Sequence edits in a minibinder against an archaeal putative pterin-4-alpha-carbinolamine dehydratase

Target sequence: MVSELTKMKCKPCEGGVPPLKGEDLQKNLEQVEGWEIIEEHHLVKEWKFPDFKTALEFVNNIGEIAEEQGHHPNIDFTWGKVKISFWTHSIGGLSVNDFIMAAKIDDLEI

Starting binder, 64 residues: QFLYSEKRPDYEIDIYQDEDGNYVGELFIYPDKKKRHGQPMYIRAVYGEKEMDAIMKFFRKLIQ

A model of the two together, with the target as the first chain:
Amino acid sequence: MVSELTKMKCKPCEGGVPPLKGEDLQKNLEQVEGWEIIEEHHLVKEWKFPDFKTALEFVNNIGEIAEEQGHHPNIDFTWGKVKISFWTHSIGGLSVNDFIMAAKIDDLEI
Amino acid sequence: QFLYSEKRPDYEIDIYQDEDGNYVGELFIYPDKKKRHGQPMYIRAVYGEKEMDAIMKFFRKLIQ
Repeated sequence: MVSELTKMKCKPCEGGVPPLKGEDLQKNLEQVEGWEIIEEHHLVKEWKFPDFKTALEFVNNIGEIAEEQGHHPNIDFTWGKVKISFWTHSIGGLSVNDFIMAAKIDDLEI
Repeated sequence: QFLYSEKRPDYEIDIYQDEDGNYVGELFIYPDKKKRHGQPMYIRAVYGEKEMDAIMKFFRKLIQ
């Protein structure tokens, strides 16, 4: 199912805006696949790959999306595994931008 | 144990070895009005000696 989030663009998020909580988090989570919400604060997903080269290629693709959208992840990777975490630092929690990025990353070919 | 550290106003690169003898490379990219707006980026990679050149090339690409 192609998420409508994939078609959206990230927008600057001003401090003082409350983070998404409760039902709003769940509604957005339903539009992405395999991501987990941790402590209503950040979004996490992990992928496995056959080797370091393919993991690095995936990380490069994520970096390109992040630069285009102006919304960057935490990336943790090694020989066959990539772990991506997202939250919006200016509000100390989750915004629609985090889910937009998650949806765009889900749309990448592995 | 740290092996390399490069600190600049807009980024930091740290490389050290963990207890298993693997290299750990960390890249911190801070917001920059000229190139990036939004939030900082953090990358952590665990790798071996054969991957060092690829990791450094990748970090250099991101900070230019």

All structures, and all gains and losses described here, were computed rather than measured.

Step 1. E51W replaced a glutamate in the binder's helix that packed against target F52 and W79 and hydrogen-bonded to the latter. The edit was predicted to destabilize the complex severely. No reliable binding mode emerged, possibly because the bulky indole could not fit beside the two target rings. The starting design remained the parent.

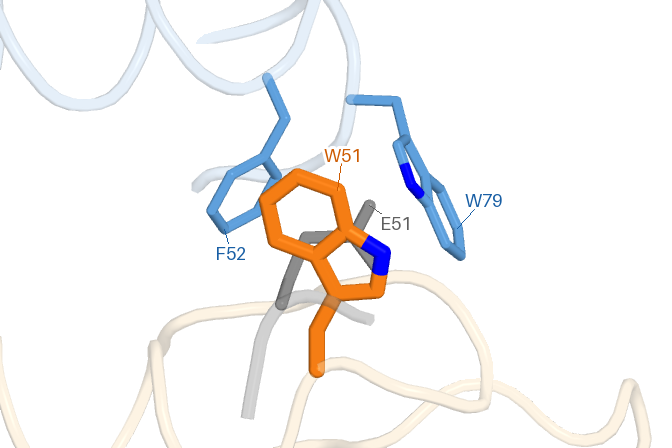
E51W overlaid on the parent's pose near target F52 and W79, with the old side chain gray, the new one orange and target residues blue. Dashes in these pictures mark polar contacts in a single prediction; the text follows the consensus of the predictions, so the two can differ.

Step 2. I29R/H37N/F58L altered three binder sites. I29, in the third strand, had no consistent target contact, loop residue H37 grazed target G70, and helical F58 lay against target L56, V59, N60 and F77. The combination was predicted to be advantageous and became the parent. R29 formed a salt bridge with target E67, N37 made no lasting contact, and L58 packed on target L56 and N60. The new charge pair plausibly helped, although no single edit could be credited.

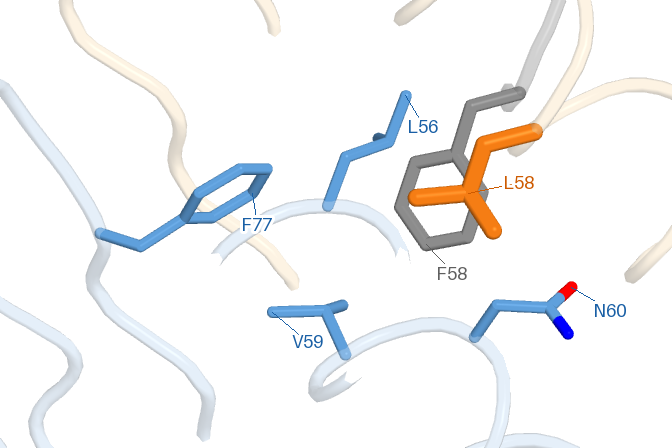
F58L with target L56, V59, N60 and F77.

Step 3. A45S/E51Q/L58H changed an alanine in the binder's fourth strand that touched target F77, the glutamate beside target F52 and W79, and the leucine on target L56 and N60. This variant was predicted to bind far worse and was discarded. It could not be placed confidently on the target. Serine and histidine may have been too polar for the largely hydrophobic surface, but the three effects were not separated.

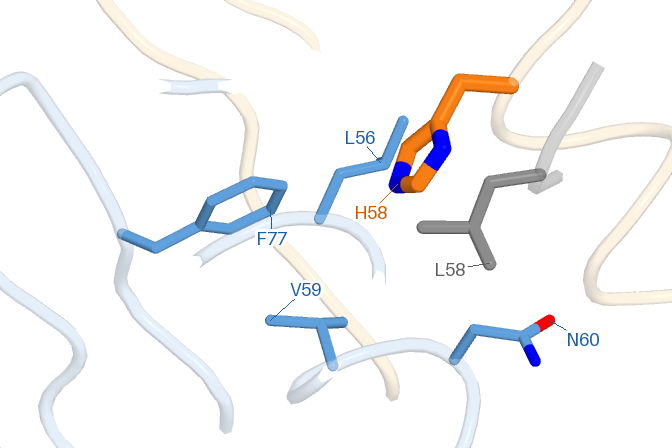
L58H overlaid on the parent's pose, with target L56, V59, N60 and F77.

Step 4. I43T changed a fourth-strand binder residue that packed on target I75 and F77. The variant was inferior by the score, and the parent was retained. T43 touched the same two residues, while binder Y47 lost its packing on target F77, T78 and W79. The shorter side chain probably filled the hydrophobic site less completely.

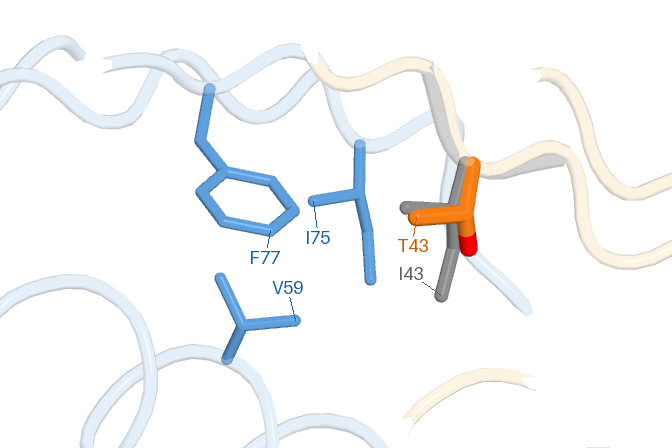
I43T with target V59, I75 and F77.

Step 5. I43V removed one methyl group from the same binder isoleucine, which rested on target I75 and F77. The predicted damage was large, and I43 was kept. No dependable pose was obtained. Since valine is nonpolar, the results at this position suggested a need for isoleucine's reach, though the contacts did not explain why valine fared worse than threonine.

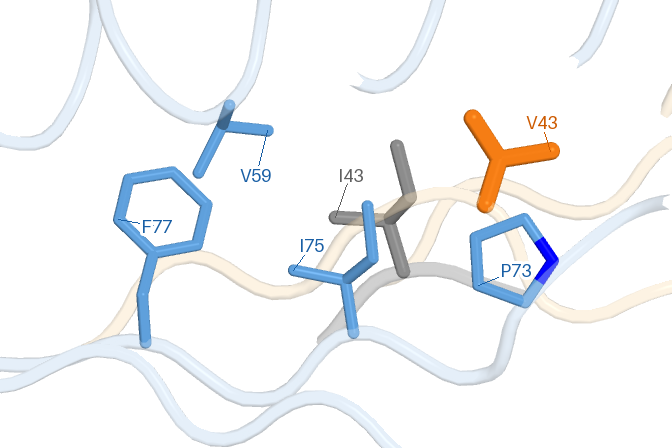
I43V overlaid on the parent's pose, with target V59, P73, I75 and F77.

Step 6. Q39L replaced a binder loop glutamine that packed on target H71 and H89 and hydrogen-bonded to the backbone of target H72, W87 and H89. Leucine was predicted to be strongly destabilizing and was not adopted. The binder's placement became uncertain. An amide can both donate and accept hydrogen bonds, whereas leucine would presumably leave those backbone groups without a partner.

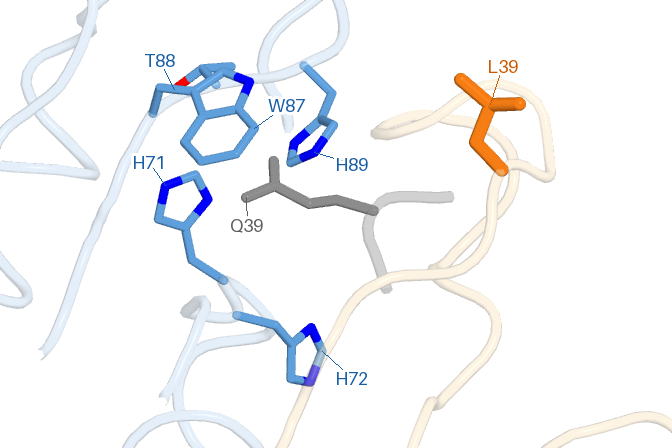
Q39L overlaid on the parent's pose, with target H71, H72, W87, T88 and H89.

Step 7. A54Q lengthened a residue in the binder's helix that touched target F52. The edit was predicted to stabilize the complex and was carried forward. Q54 packed on target L56, and binder N22, N37 and Q39 gained contacts with target W79, P12 and H72, respectively, while binder Y47 left target F77, T78 and W79. The longer side chain may have covered more of the target helix while keeping its amide exposed to water.

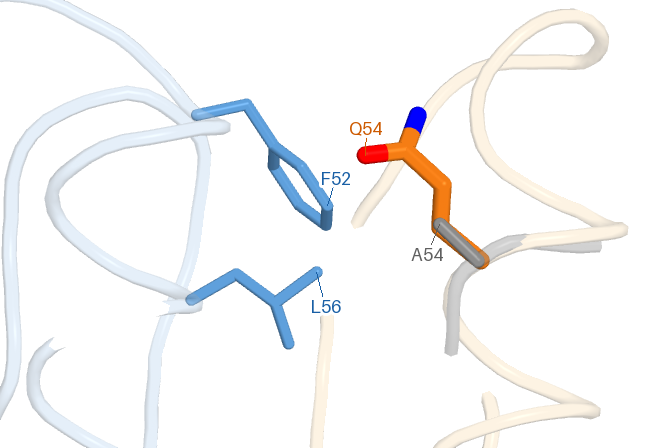
A54Q with target F52 and L56.

Step 8. I55M changed the next residue of the binder's helix, which packed against target F52 and F77. The variant was predicted to bind worse, so the parent stood. M55 met the same rings, but binder R29 lost a hydrogen bond it had been making to target H72, and binder N22 and N37 parted from target W79 and P12. Flexible methionine may have seated the helix less firmly than branched isoleucine.

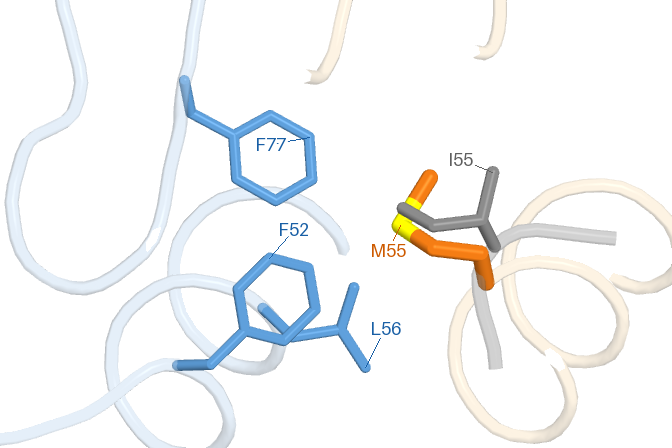
I55M with target F52, L56 and F77.

Step 9. R29Q replaced the binder arginine that formed a salt bridge with target E67 and a hydrogen bond with target H72. By the score the variant was far inferior, and arginine was retained. Q29 lost both interactions and only brushed target H72. This isolated edit suggested that a long, positively charged side chain was valuable here, supporting a role for I29R in step 2.

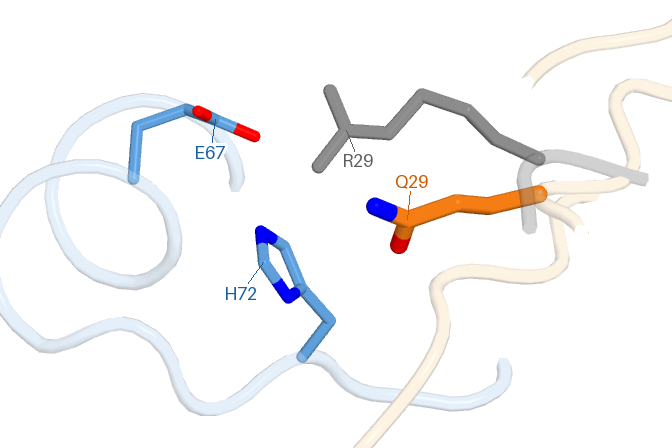
R29Q with target E67 and H72.

Step 10. L58V shortened a binder helix residue that, in this parent, contacted target L56, V59 and F77. A large destabilization was predicted, and the edit was dropped. V58 touched target L56 and N60 but not V59 or F77, and the peripheral contacts lost in step 8 disappeared again. Valine probably reached too little of the hydrophobic patch, and it also favors helices less than leucine does.

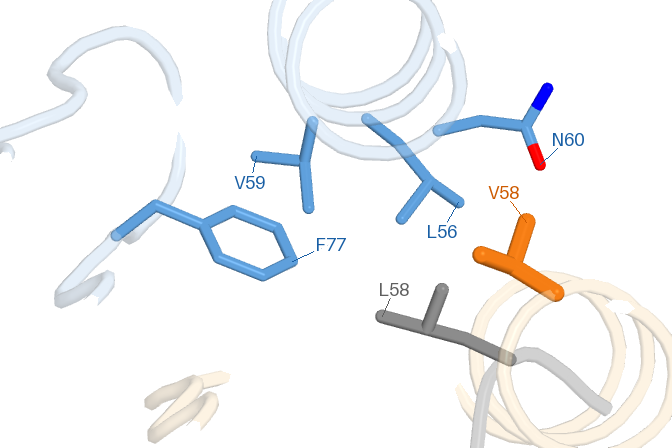
L58V with target L56, V59, N60 and F77.

Step 11. Y42V changed a fourth-strand binder residue that packed on target N74 and made backbone hydrogen bonds with target P73 and I75. The edit was predicted to be damaging and was not kept. V42 preserved all these interactions, so the local contacts did not explain the decline. Elsewhere, binder R29 lost its hydrogen bond to target H72 and the binder's helix gained contacts with target N60 and G63, suggesting a small shift in pose.

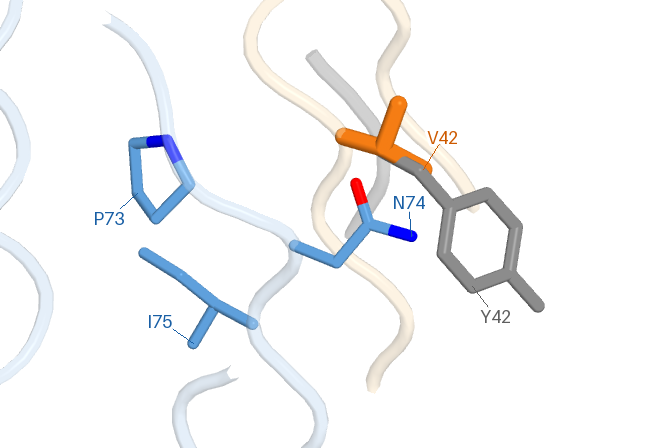
Y42V with target P73, N74 and I75.

Step 12. Y42R/I43V/A45F altered three residues of the binder's fourth strand. Y42 lay along target P73 to I75, I43 touched target I75 and F77, and A45 touched target F77. Predicted binding was much worse, leaving the parent unchanged. No credible pose was found. I43V alone had produced such a result in step 5, so little could be inferred about the other two edits.

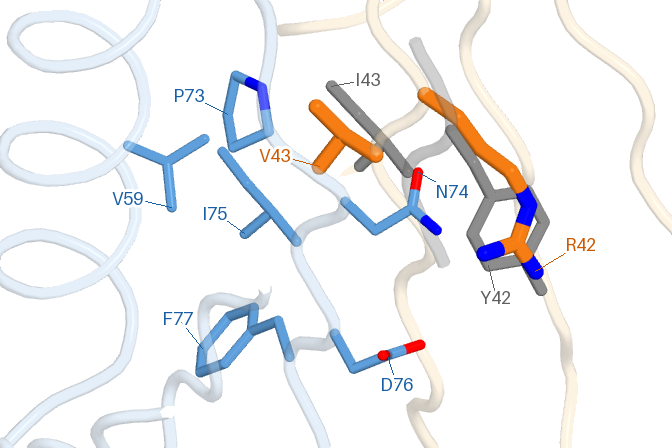
Y42R and I43V with target V59, P73, N74, I75, D76 and F77.

Step 13. R29Y/Q39M/K61E replaced three polar binder residues. R29 engaged target E67 and H72, Q39 bonded to the backbone of target H72, W87 and H89, and helical K61 made a hydrogen bond with target N60 and a salt bridge with target E64. The set was predicted to be highly damaging and was discarded. The model gave no trustworthy arrangement of the two chains. Removing a positive charge, losing the amide and placing a glutamate near target E64 could each have contributed.

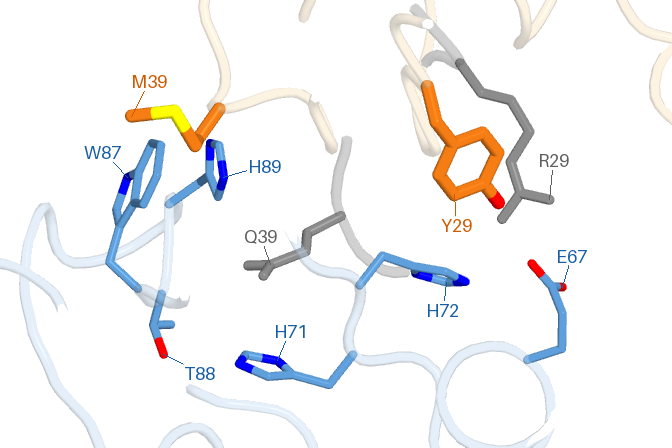
Q39M and R29Y overlaid on the parent's pose, with target E67, H71, H72, W87, T88 and H89.

Step 14. N37H restored the starting residue in a binder loop, where asparagine had come to rest on target K11 and P12. The variant was superior by the score and became the parent. H37 only grazed target H72, and binder E51 lost its contacts with target W79, so the contacts offered no clear explanation. The result suggested that H37N had not driven the gain in step 2.

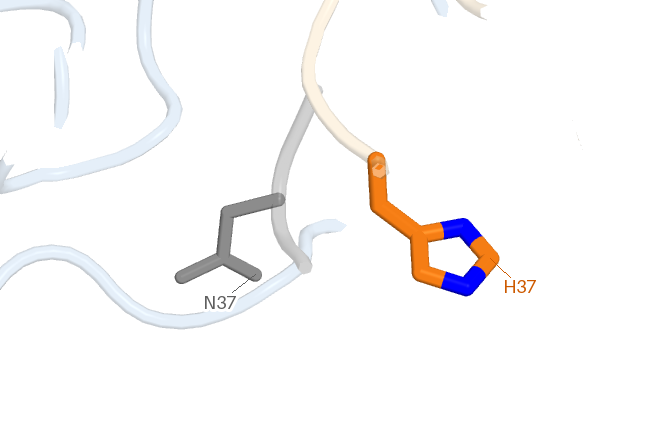
N37H with the earlier binder overlaid on the new pose and no target residue near enough to be drawn.

Step 15. M41I changed a fourth-strand binder residue that packed on target H72 and P73. Isoleucine was predicted to destabilize the complex greatly, and methionine was kept. I41 touched both residues, but binder R29 lost its hydrogen bond to target H72 and binder Q39 no longer packed on that histidine. Branching close to the backbone may have disturbed the fit around this target loop.

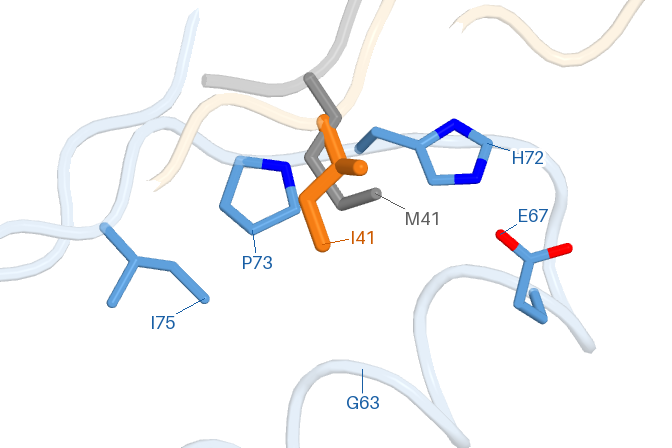
M41I with target G63, E67, H72, P73 and I75.

Step 16. Y42M replaced the binder tyrosine that packed on target N74 and paired with the backbone of target P73 and I75. The variant was predicted to bind much worse and was not adopted. M42 kept only the backbone bonding to target I75, while binder R29 lost its salt bridge with target E67 and binder Q39 disengaged from target H72. Tyrosine and valine both favor strands more than methionine does, which might explain why this edit cost more than Y42V.

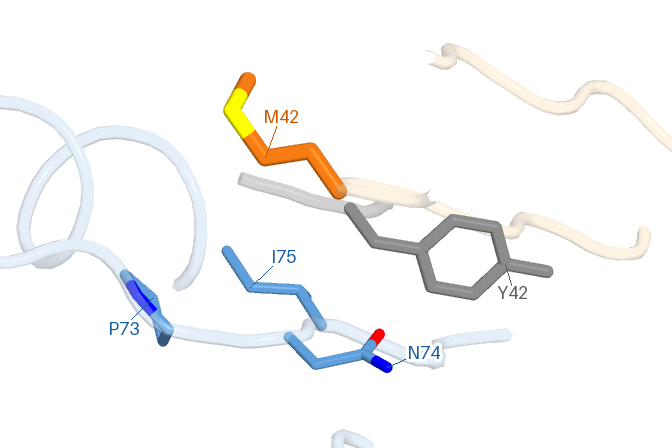
Y42M with target P73, N74 and I75.

The best design overall came from step 14. It differed from the start by I29R/A54Q/F58L, had a confidently modelled interface, and was predicted to bind far better.

Final binder: QFLYSEKRPDYEIDIYQDEDGNYVGELFRYPDKKKRHGQPMYIRAVYGEKEMDQIMKLFRKLIQ

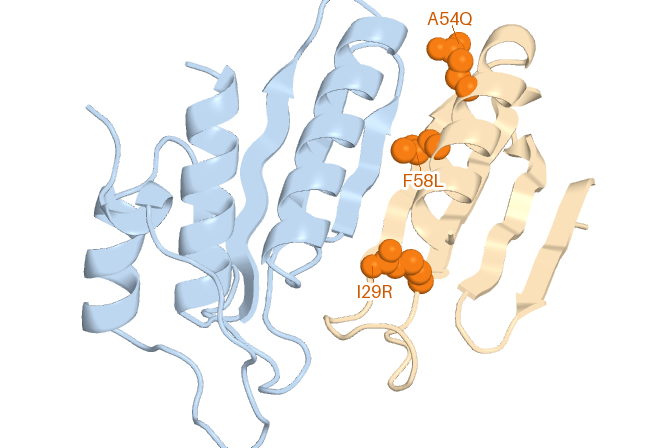
The final complex, with the target pale blue, the binder pale orange and side chains that differ from the start as orange spheres.

Taken together, the predictions favored a binder whose fourth strand paired with target P73 to T78 through the backbones of binder Y42, R44 and V46. Along that strand they preferred unbranched M41 against target H72 and P73, aromatic Y42 over target N74, and full-length I43 on target I75 and F77. Binder R44 also formed a salt bridge with target D76, but was never varied.

On the hydrophobic patch formed by target F52, L56 and F77, the predictions favored isoleucine over methionine at binder position 55, leucine over valine at 58, and glutamine over alanine at 54. The polar anchors were binder Q39, whose amide suited the backbone of target H72, W87 and H89, and binder R29, opposite target E67. Binder K61 paired with target E64, although its contribution was not isolated, and histidine was preferred to asparagine at binder position 37 despite little contact.

The predictions argued against shortening binder I43 or L58, placing tryptophan at 51, branching the side chain at 41, and removing the amide at 39 or the positive charge at 29. They also disfavored substitutes that merely kept the same neighbors, as T43, M55, V42 and I41 in the binder all did.